# Mutating a nanobody against a nuclear transport factor 2 family protein

The target was a nuclear transport factor 2 family protein from Mesorhizobium sp.

Target sequence: MEAQVRKLFERYEQQLAGDADMDEVASAYACAFIAASPAGVMVGKNDDQLRQVMEQGYAHYRAIGMKEMRIRAVRVSPIDEHHCVAHVAWTSSYARKDRPDVTIDFDVHYLVQKLGGEPKIFGWVSGDEQEVLRKHGVV

Starting nanobody, numbered sequentially along its chain: EVQLVESGGGLVQAGGSLRLSCVASGITDRSLIMAWYRQPPGNERDWVATIFFWIEYYADSVKGRFTVSRDNAKNTLYLQMNSLEPEDTATYYCWDYYDDIWGQGTLVTVSS

Predicted structure:
Amino acid sequence: MEAQVRKLFERYEQQLAGDADMDEVASAYACAFIAASPAGVMVGKNDDQLRQVMEQGYAHYRAIGMKEMRIRAVRVSPIDEHHCVAHVAWTSSYARKDRPDVTIDFDVHYLVQKLGGEPKIFGWVSGDEQEVLRKHGVV
Amino acid sequence: EVQLVESGGGLVQAGGSLRLSCVASGITDRSLIMAWYRQPPGNERDWVATIFFWIEYYADSVKGRFTVSRDNAKNTLYLQMNSLEPEDTATYYCWDYYDDIWGQGTLVTVSS
């Protein structure tokens, strides 16, 4: 399972590196998911309305200067034969007018399930990413 | 059962400000994803801003001028519109992801 989970995040990284296709990005997720951060908990479904919101999010980050997101490291913590936590260390970079780029490191901890097909993300826990962006003057 | 009612639209001079409200009513498990869209006269509906849980997304055309926010105690989504331009003239609609419902809209007219 670990090797297949690492490939999942390699593909996910590649899909975020260019002109993202939100259908391809959404293919990394299960049909439903739970997300949490210090700001709270949300529940979502992997449906057409969610894809519209994902496109809105991507457009927003591009508009505020996001250039790329890259994985620094992946650490896999097994739960059982079909489930694990993937601890992903991300670096994002933002262009700023007349200033050097800003890079921001953040971690996301993904819940991943593999039952017989490709592994899928069914949840994650993150930090307060919006606050970090504000602190660095990106938003 | 669940209804969204927008208010706060009106006529305003270029450079002015308006604050739109969208009050949600009815019994529902509240989605934490809500958005504002707008439909200019004779055109298709365009996305304006989304509140995704605690994260605010903005269309490039309104970035820096508009602010989306939510008051959970009042079940109300807001859109603060500053530095308004004639191109912002449209009927503004509130949308809720969880129930996939729209309000009836509120008209904003920005005169030059």

Every structure and binding effect described here was predicted by computation, not measured.

## Step 1

The binder received four mutations: leucine 32 to tyrosine, isoleucine 33 to leucine, phenylalanine 53 to tyrosine and tyrosine 57 to isoleucine. On the target, Leu32 had touched Met42, Ile33 had touched Val53, Phe53 had covered Ala39 through Met42, and Tyr57 had lain against Gln56, Gly57 and His60.

The result was a large predicted loss, and the starting design remained the parent, the base for further mutations. No reliable pose emerged, and no single mutation could be blamed.

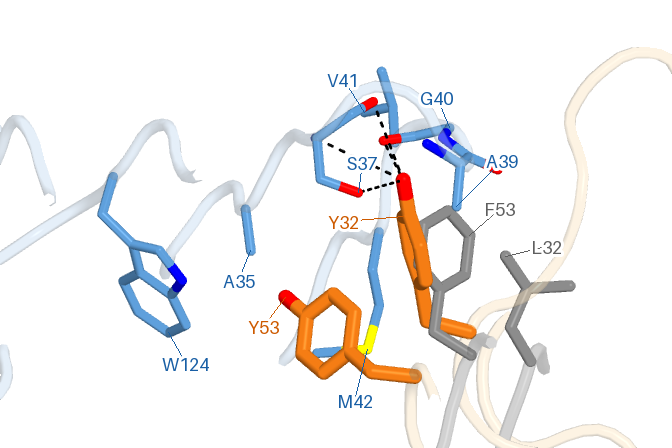
Leucine 32 to tyrosine and phenylalanine 53 to tyrosine near target Ala39 and Met42, with old side chains gray, new ones orange and target residues blue. The close-ups each come from a single predicted structure, whose polar contacts are dashed; some don't hold up in repeat predictions, and the text doesn't count them.

## Step 2

This step changed leucine 32 to isoleucine, phenylalanine 53 to glutamine, glutamate 56 to lysine and tyrosine 57 to valine. The first two had shared target Met42, while Glu56's backbone and Tyr57 had engaged target His60.

The variant greatly underperformed in silico and was dropped. It could not be placed with confidence, perhaps because two aromatic surfaces disappeared together.

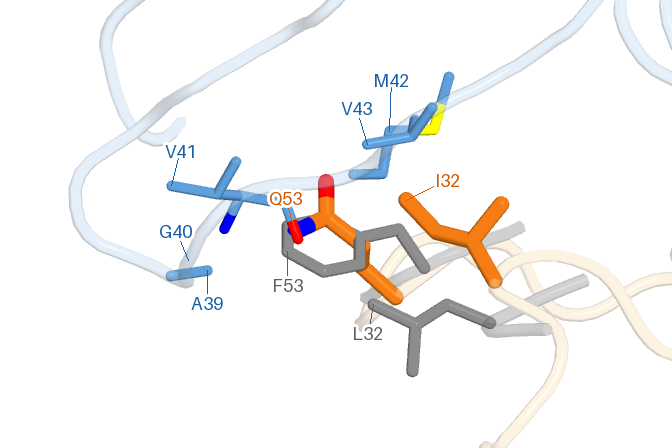
Leucine 32 to isoleucine and phenylalanine 53 to glutamine, overlaid on the parent's pose beside target Ala39 through Val43.

## Step 3

The mutations were leucine 32 to serine, tyrosine 57 to lysine and tyrosine 97 to arginine. Tyr97, in CDR3, had hydrogen-bonded to the target's Asp47 and Lys45 backbone and rested against its Gln49 and Leu50.

The set was predicted to be very harmful and was discarded. No dependable pose was found; replacing three packing residues with polar or charged ones may have removed too much nonpolar surface.

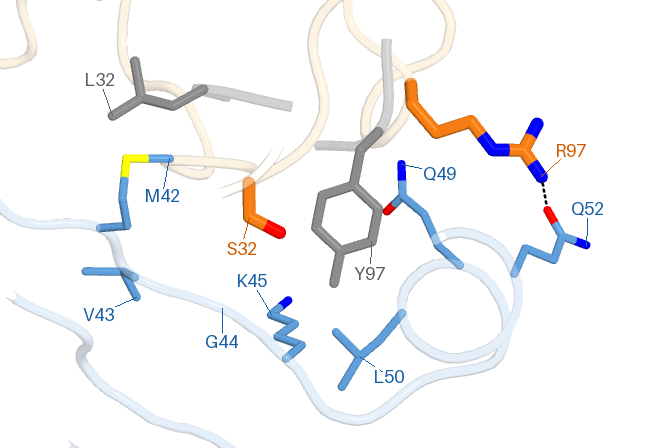
Tyrosine 97 to arginine and leucine 32 to serine near target Met42, Lys45 and Gln49.

## Step 4

Next came leucine 32 to alanine, phenylalanine 53 to threonine and tyrosine 57 to methionine. The old residues had covered the target's Met42 region and its helix around Gln56.

Predicted binding was far weaker, so the parent stayed. The binder had no clear placement, possibly because smaller side chains left both patches underfilled.

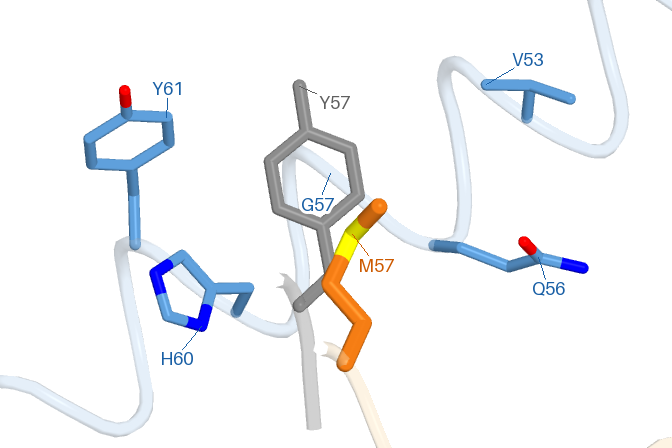
Tyrosine 57 to methionine near target Gln56, Gly57 and His60.

## Step 5

A single mutation, tyrosine 57 to leucine, replaced the CDR2 ring lying against target Gln56, Gly57 and His60.

This alone brought a large predicted loss and was rejected. The pose became uncertain. A glycine leaves a shallow patch on a helix, which branched leucine may have fitted poorly.

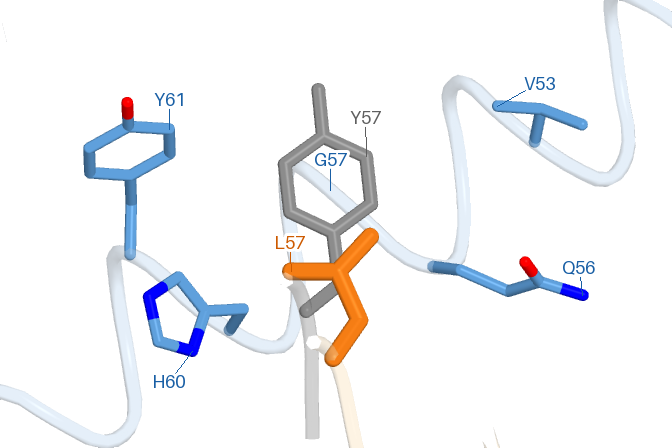
Tyrosine 57 to leucine beside target Gln56, Gly57 and His60.

## Step 6

This step combined arginine 30 to aspartate, tryptophan 54 to phenylalanine, isoleucine 55 to valine and tyrosine 97 to aspartate. Arg30 had lacked a stable contact, Trp54 had touched target Ser37 and Ala39, Ile55 had grazed target Tyr61 and Gln130, and Tyr97 had hydrogen-bonded to target Lys45 and Asp47.

The variant outperformed the parent in silico and replaced it. The pose shifted, and binder Asp30 and Leu32 formed backbone-to-backbone hydrogen bonds with Val43 on a target strand. Phe54 additionally reached target Asp128 and Gln130, and Val55 settled against Gln130.

Such backbone pairing can hold a loop in register. It may have outweighed both the lost framework hydrogen bonds to target Gln56 and the like charges of binder Asp97 and target Asp47, although no mutation could be credited separately.

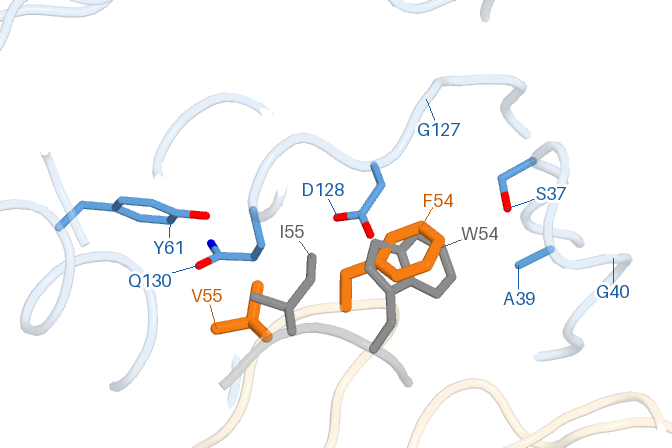
Tryptophan 54 to phenylalanine and isoleucine 55 to valine near target Ser37, Ala39 and Gln130.

## Step 7

The new parent received leucine 32 to glycine, phenylalanine 53 to threonine and aspartate 97 to tryptophan. Leu32 had nestled among target Phe33, Met42, Gly44 and Trp124. Phe53 had touched target Ala35, Ser37 and Met42, and Asp97 target Lys45 and Gln49.

A large predicted loss ruled the variant out. In a shifted pose, Trp97 lay against target Gly44, Lys45, Gln49 and Leu50, but Gly32 and Thr53 held no lasting contacts. Both backbone bonds to target Val43 vanished, suggesting that CDR3 packing could not replace the grip on the strand.

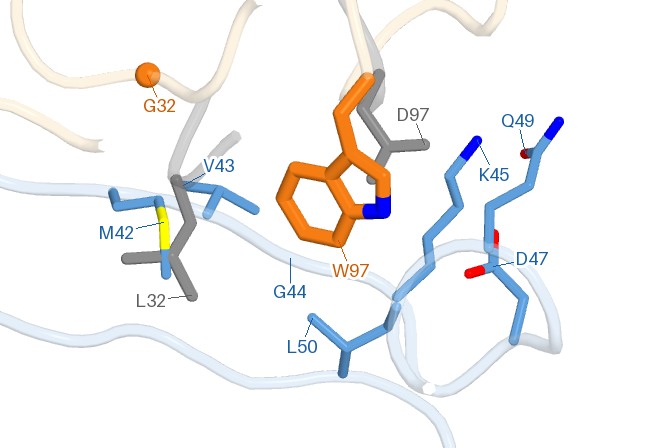
Aspartate 97 to tryptophan and leucine 32 to glycine near target Met42, Lys45 and Gln49.

## Step 8

The mutations were serine 31 to glycine, phenylalanine 53 to tyrosine and aspartate 100 to proline. Ser31 had only brushed target Met42 and Val43, Phe53 had sat against target Ala35, Ser37 and Met42, and Asp100 had no regular partner.

Together they were predicted to be very harmful and were not kept. No trustworthy pose remained. Glycine loosens a backbone and proline restricts it, so altered loop shapes were one possible cause.

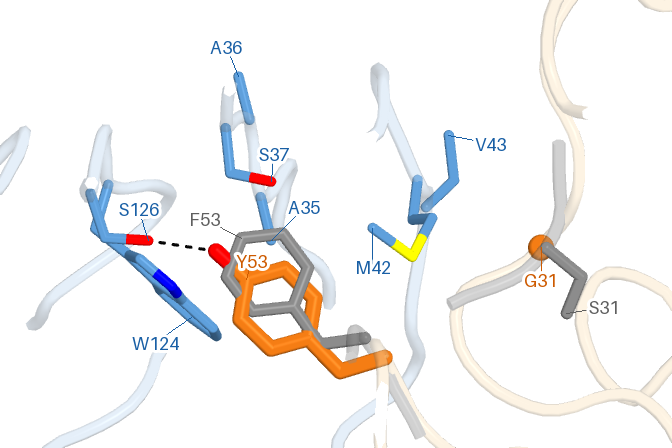
Phenylalanine 53 to tyrosine and serine 31 to glycine near target Ala35, Ser37 and Met42.

## Step 9

Three mutations fell in CDR3: tryptophan 95 to tyrosine, tyrosine 98 to tryptophan and aspartate 99 to tyrosine. Trp95 had touched target Gln49, Tyr98 had lain along target Val43 through Lys45, and Asp99 had made no persistent contact.

The variant was predicted to bind more tightly and became the parent. The mutated positions kept the same contacts, while binder Tyr37 gained a hydrogen bond to target Gln49, and binder Trp47 and Tyr57 gained packing against Gln56 and His60, respectively. Tyr57 lost a hydrogen bond to the backbone of target Val53. The benefit may have been indirect, through better seating on the helix.

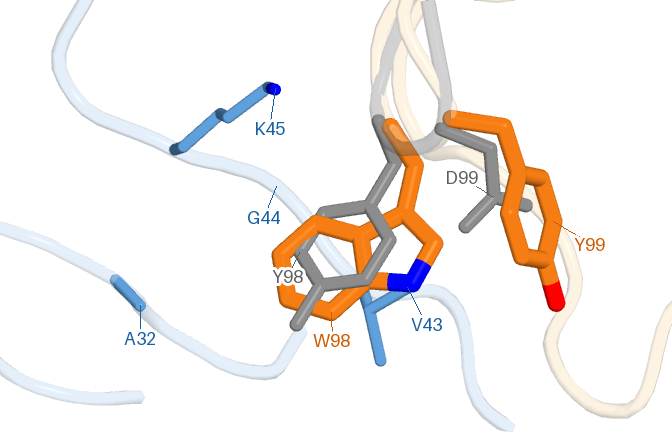
Tyrosine 98 to tryptophan and aspartate 99 to tyrosine, with target Ala32 and Val43 through Lys45.

## Step 10

This step changed leucine 32 to isoleucine, tyrosine 57 to serine and tryptophan 98 to glutamine. Leu32 and Trp98 had gripped the target strand around Gly44, and Tyr57 had covered the target helix between Val53 and His60.

The variant underperformed badly in silico and was set aside. Its placement was unresolved, plausibly because packing weakened on both strand and helix.

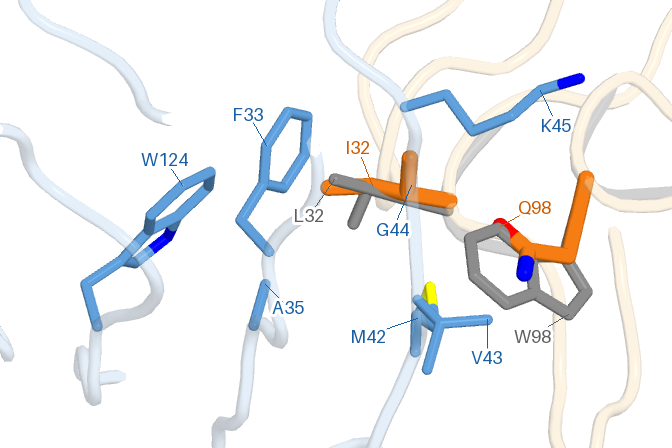
Leucine 32 to isoleucine and tryptophan 98 to glutamine near target Phe33, Gly44 and Trp124.

## Step 11

The only mutation was phenylalanine 53 to glutamate, in CDR2. The ring had rested against target Ala35 and Met42.

It was predicted to be helpful and was carried forward. Glu53 still touched target Met42 and added a hydrogen bond to target Ser37. Binder Phe54 traded Ser37 and Asp128 for Met42, and Trp98 reached target Ala32. Glutamate probably suited this partly polar site because its methylene groups could pack while its carboxylate accepted a hydrogen bond.

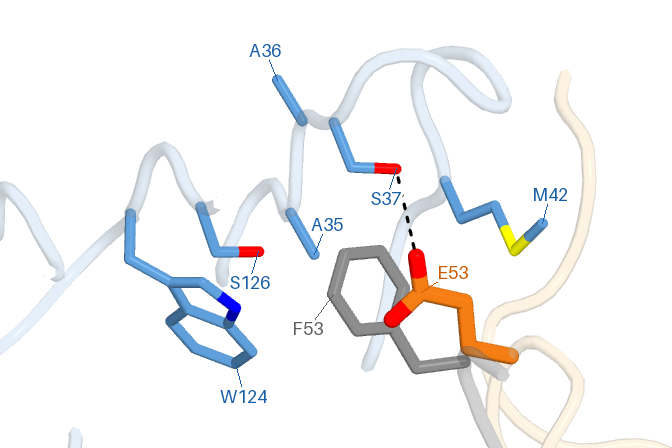
Phenylalanine 53 to glutamate near target Ala35, Ser37 and Met42.

## Step 12

The mutations were isoleucine 33 to threonine, phenylalanine 52 to leucine, glutamate 53 to arginine and phenylalanine 54 to leucine. Ile33 and Phe52 had shared target Val53, Glu53 had bonded to target Ser37, and Phe54 had touched target Ala39 and Met42.

The predicted loss was large, and the parent stood. No convincing pose appeared. Reduced packing or the charge reversal at binder position 53 could have been responsible.

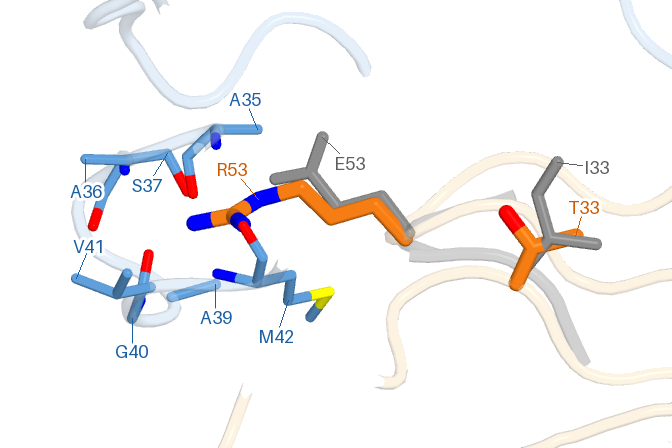
Glutamate 53 to arginine and isoleucine 33 to threonine, overlaid on the parent's pose with target Ser37 and Met42.

## Step 13

Tyrosine 57 to methionine was now tried alone. The tyrosine had contacted target Gln56, Gly57 and His60.

The mutation was predicted to be harmless but offered no clear gain, so the parent was retained. Met57 lay against target Val53, Gln56 and Gly57. Its flexible, unbranched chain may have followed the helix better than leucine did in step 5, though the parents differed.

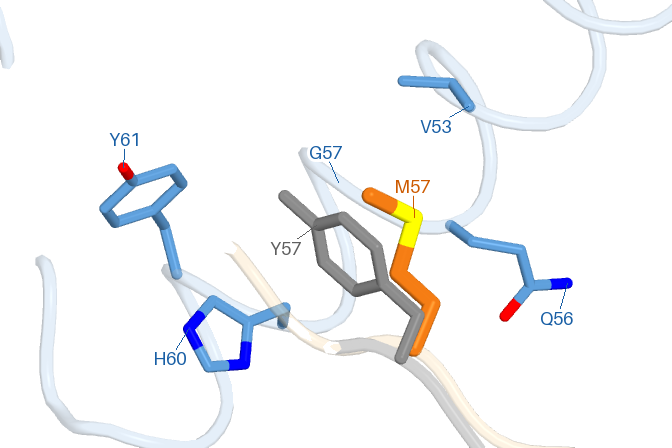
Tyrosine 57 to methionine beside target Val53, Gln56, Gly57 and His60.

## Step 14

This step combined aspartate 30 to arginine, leucine 32 to phenylalanine, phenylalanine 52 to tryptophan and aspartate 97 to asparagine. Asp30 and Leu32 had paired with target Val43, Phe52 had touched target Val53, and Asp97 had sat near target Asp47.

The variant was predicted to bind far more weakly and was dropped. Yet the backbone pairing survived, Trp52 also reached target Met54 and Gly57, and Asn97 hydrogen-bonded to target Asp47 and Gln49. Binder Tyr37 lost its bond to Gln49, and Tyr57 left target His60, but the contacts did not explain so large a loss.

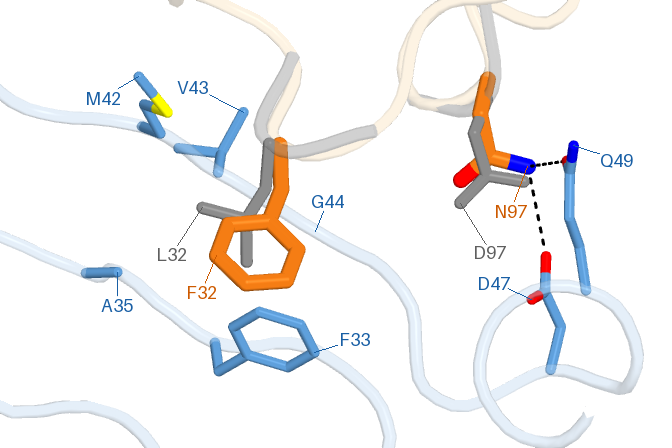
Leucine 32 to phenylalanine and aspartate 97 to asparagine near target Phe33, Met42 and Asp47.

## Step 15

Isoleucine 33 to valine shortened a CDR1 side chain that had touched target Gln49, Leu50 and Val53.

A predicted loss followed, and isoleucine stayed. Val33 only skimmed target Gln49 and Val53, suggesting that the extra carbon was needed to reach the helix.

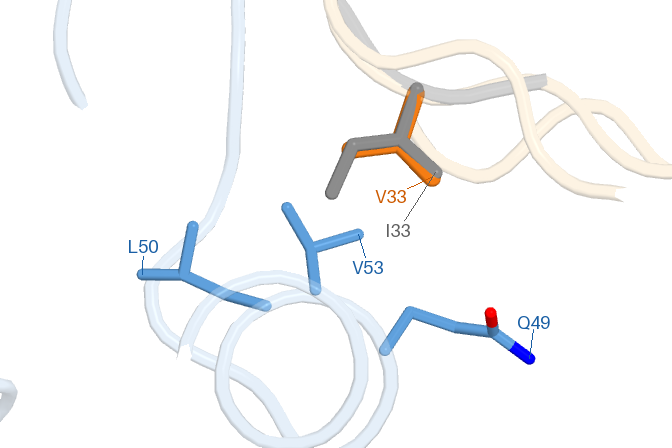
Isoleucine 33 to valine near target Gln49, Leu50 and Val53.

## Step 16

The mutations were aspartate 29 to threonine, leucine 32 to tyrosine and tyrosine 95 to phenylalanine. The old residues had touched, respectively, the target's Val43, its hydrophobic patch around Trp124, and its Gln49.

The variant underperformed in silico and was not adopted. Thr29 kept its contact and Tyr32 stayed on the patch, but Phe95 disengaged and binder Glu53 lost its bond to Ser37. Either added bulk at binder position 32 or the missing hydroxyl at 95 might have disturbed the fit.

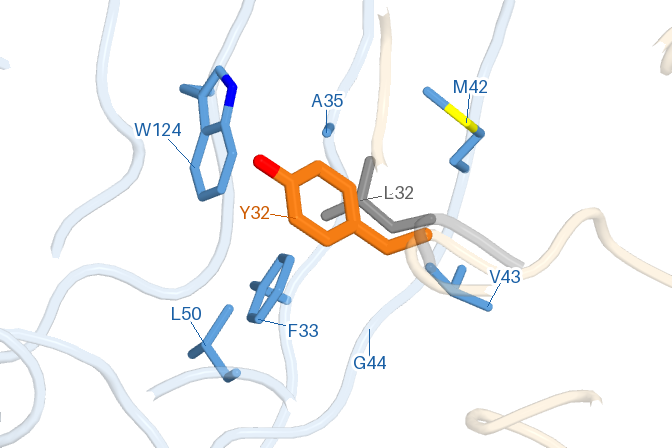
Leucine 32 to tyrosine among target Phe33, Met42, Leu50 and Trp124.

## Step 17

The binder received isoleucine 33 to valine, phenylalanine 52 to asparagine, tyrosine 95 to arginine and aspartate 97 to lysine. All four old residues had contacted the target helix between Gln49 and Val53.

The combination was predicted to be very harmful, leaving the parent unchanged. It yielded no credible pose. Any attraction between Lys97 and target Asp47 was presumably outweighed by lost packing.

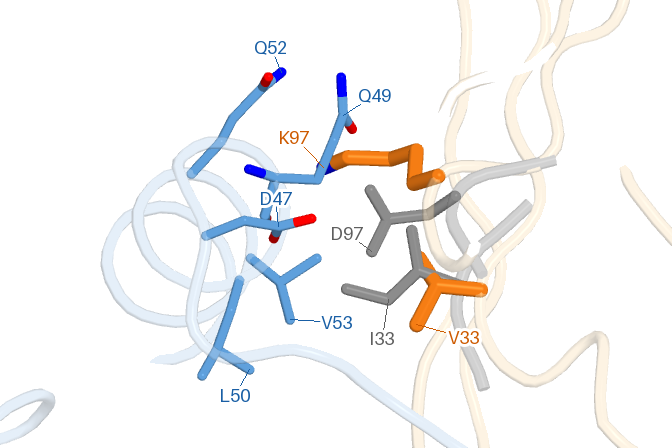
Aspartate 97 to lysine and isoleucine 33 to valine, overlaid on the parent's pose near target Asp47, Gln49 and Val53.

## Step 18

Serine 31 to arginine altered a CDR1 residue that had made only glancing contact with target Met42 and Val43.

The predicted loss was large, and serine was kept. Arg31 remained just as peripheral. Binder Asp29 lost its packing against target Val43, while binder Asp30 and Leu32 gained packing on the same strand. These changes did not account for the outcome.

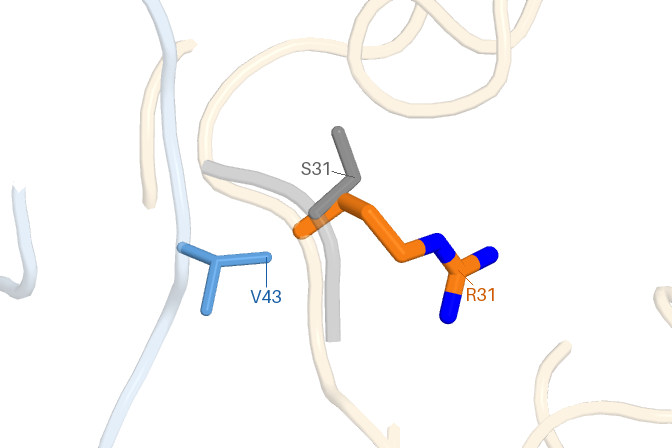
Serine 31 to arginine beside target Val43.

## What the predictions favored

The best design carried the mutations of steps 6, 9 and 11. It far outperformed the starting nanobody in silico, and its interface was modelled with confidence.

Final sequence: EVQLVESGGGLVQAGGSLRLSCVASGITDDSLIMAWYRQPPGNERDWVATIFEFVEYYADSVKGRFTVSRDNAKNTLYLQMNSLEPEDTATYYCYDDWYDIWGQGTLVTVSS

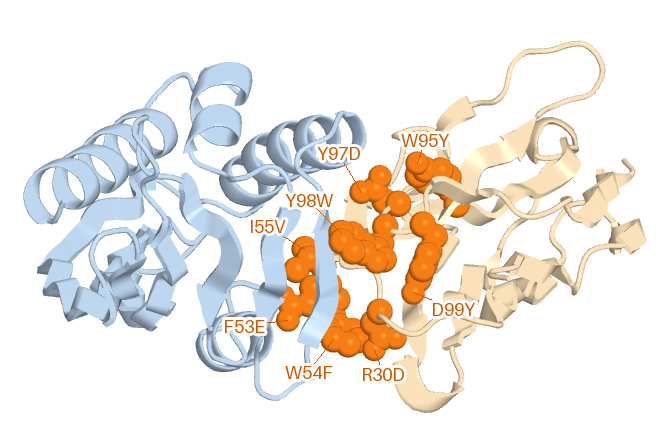
The whole final complex, with the target pale blue, the binder pale orange and side chains that differ from the start as orange spheres.

The predictions favored a binder that held both the target's strands and the neighbouring helix. On the strands, this meant backbone pairing from binder positions 30 and 32 to target Val43, leucine at 32 against target Phe33, Ala35, Met42 and Trp124, and a large aromatic residue at 98. At binder position 53, glutamate bonding to target Ser37 was preferred over phenylalanine, with Phe54 packing alongside.

On the helix, the favored design used a full-length isoleucine at 33, phenylalanine at 52 against target Val53, and tyrosines at 37 and 95 against target Gln49. Binder position 57 took tyrosine or, in the final setting, methionine.

The clearest things to avoid were the mutations predicted to be harmful on their own: arginine at 31, valine at 33 and, in the starting design, leucine at 57. Every variant that replaced Leu32 also underperformed in silico, although each carried other mutations too.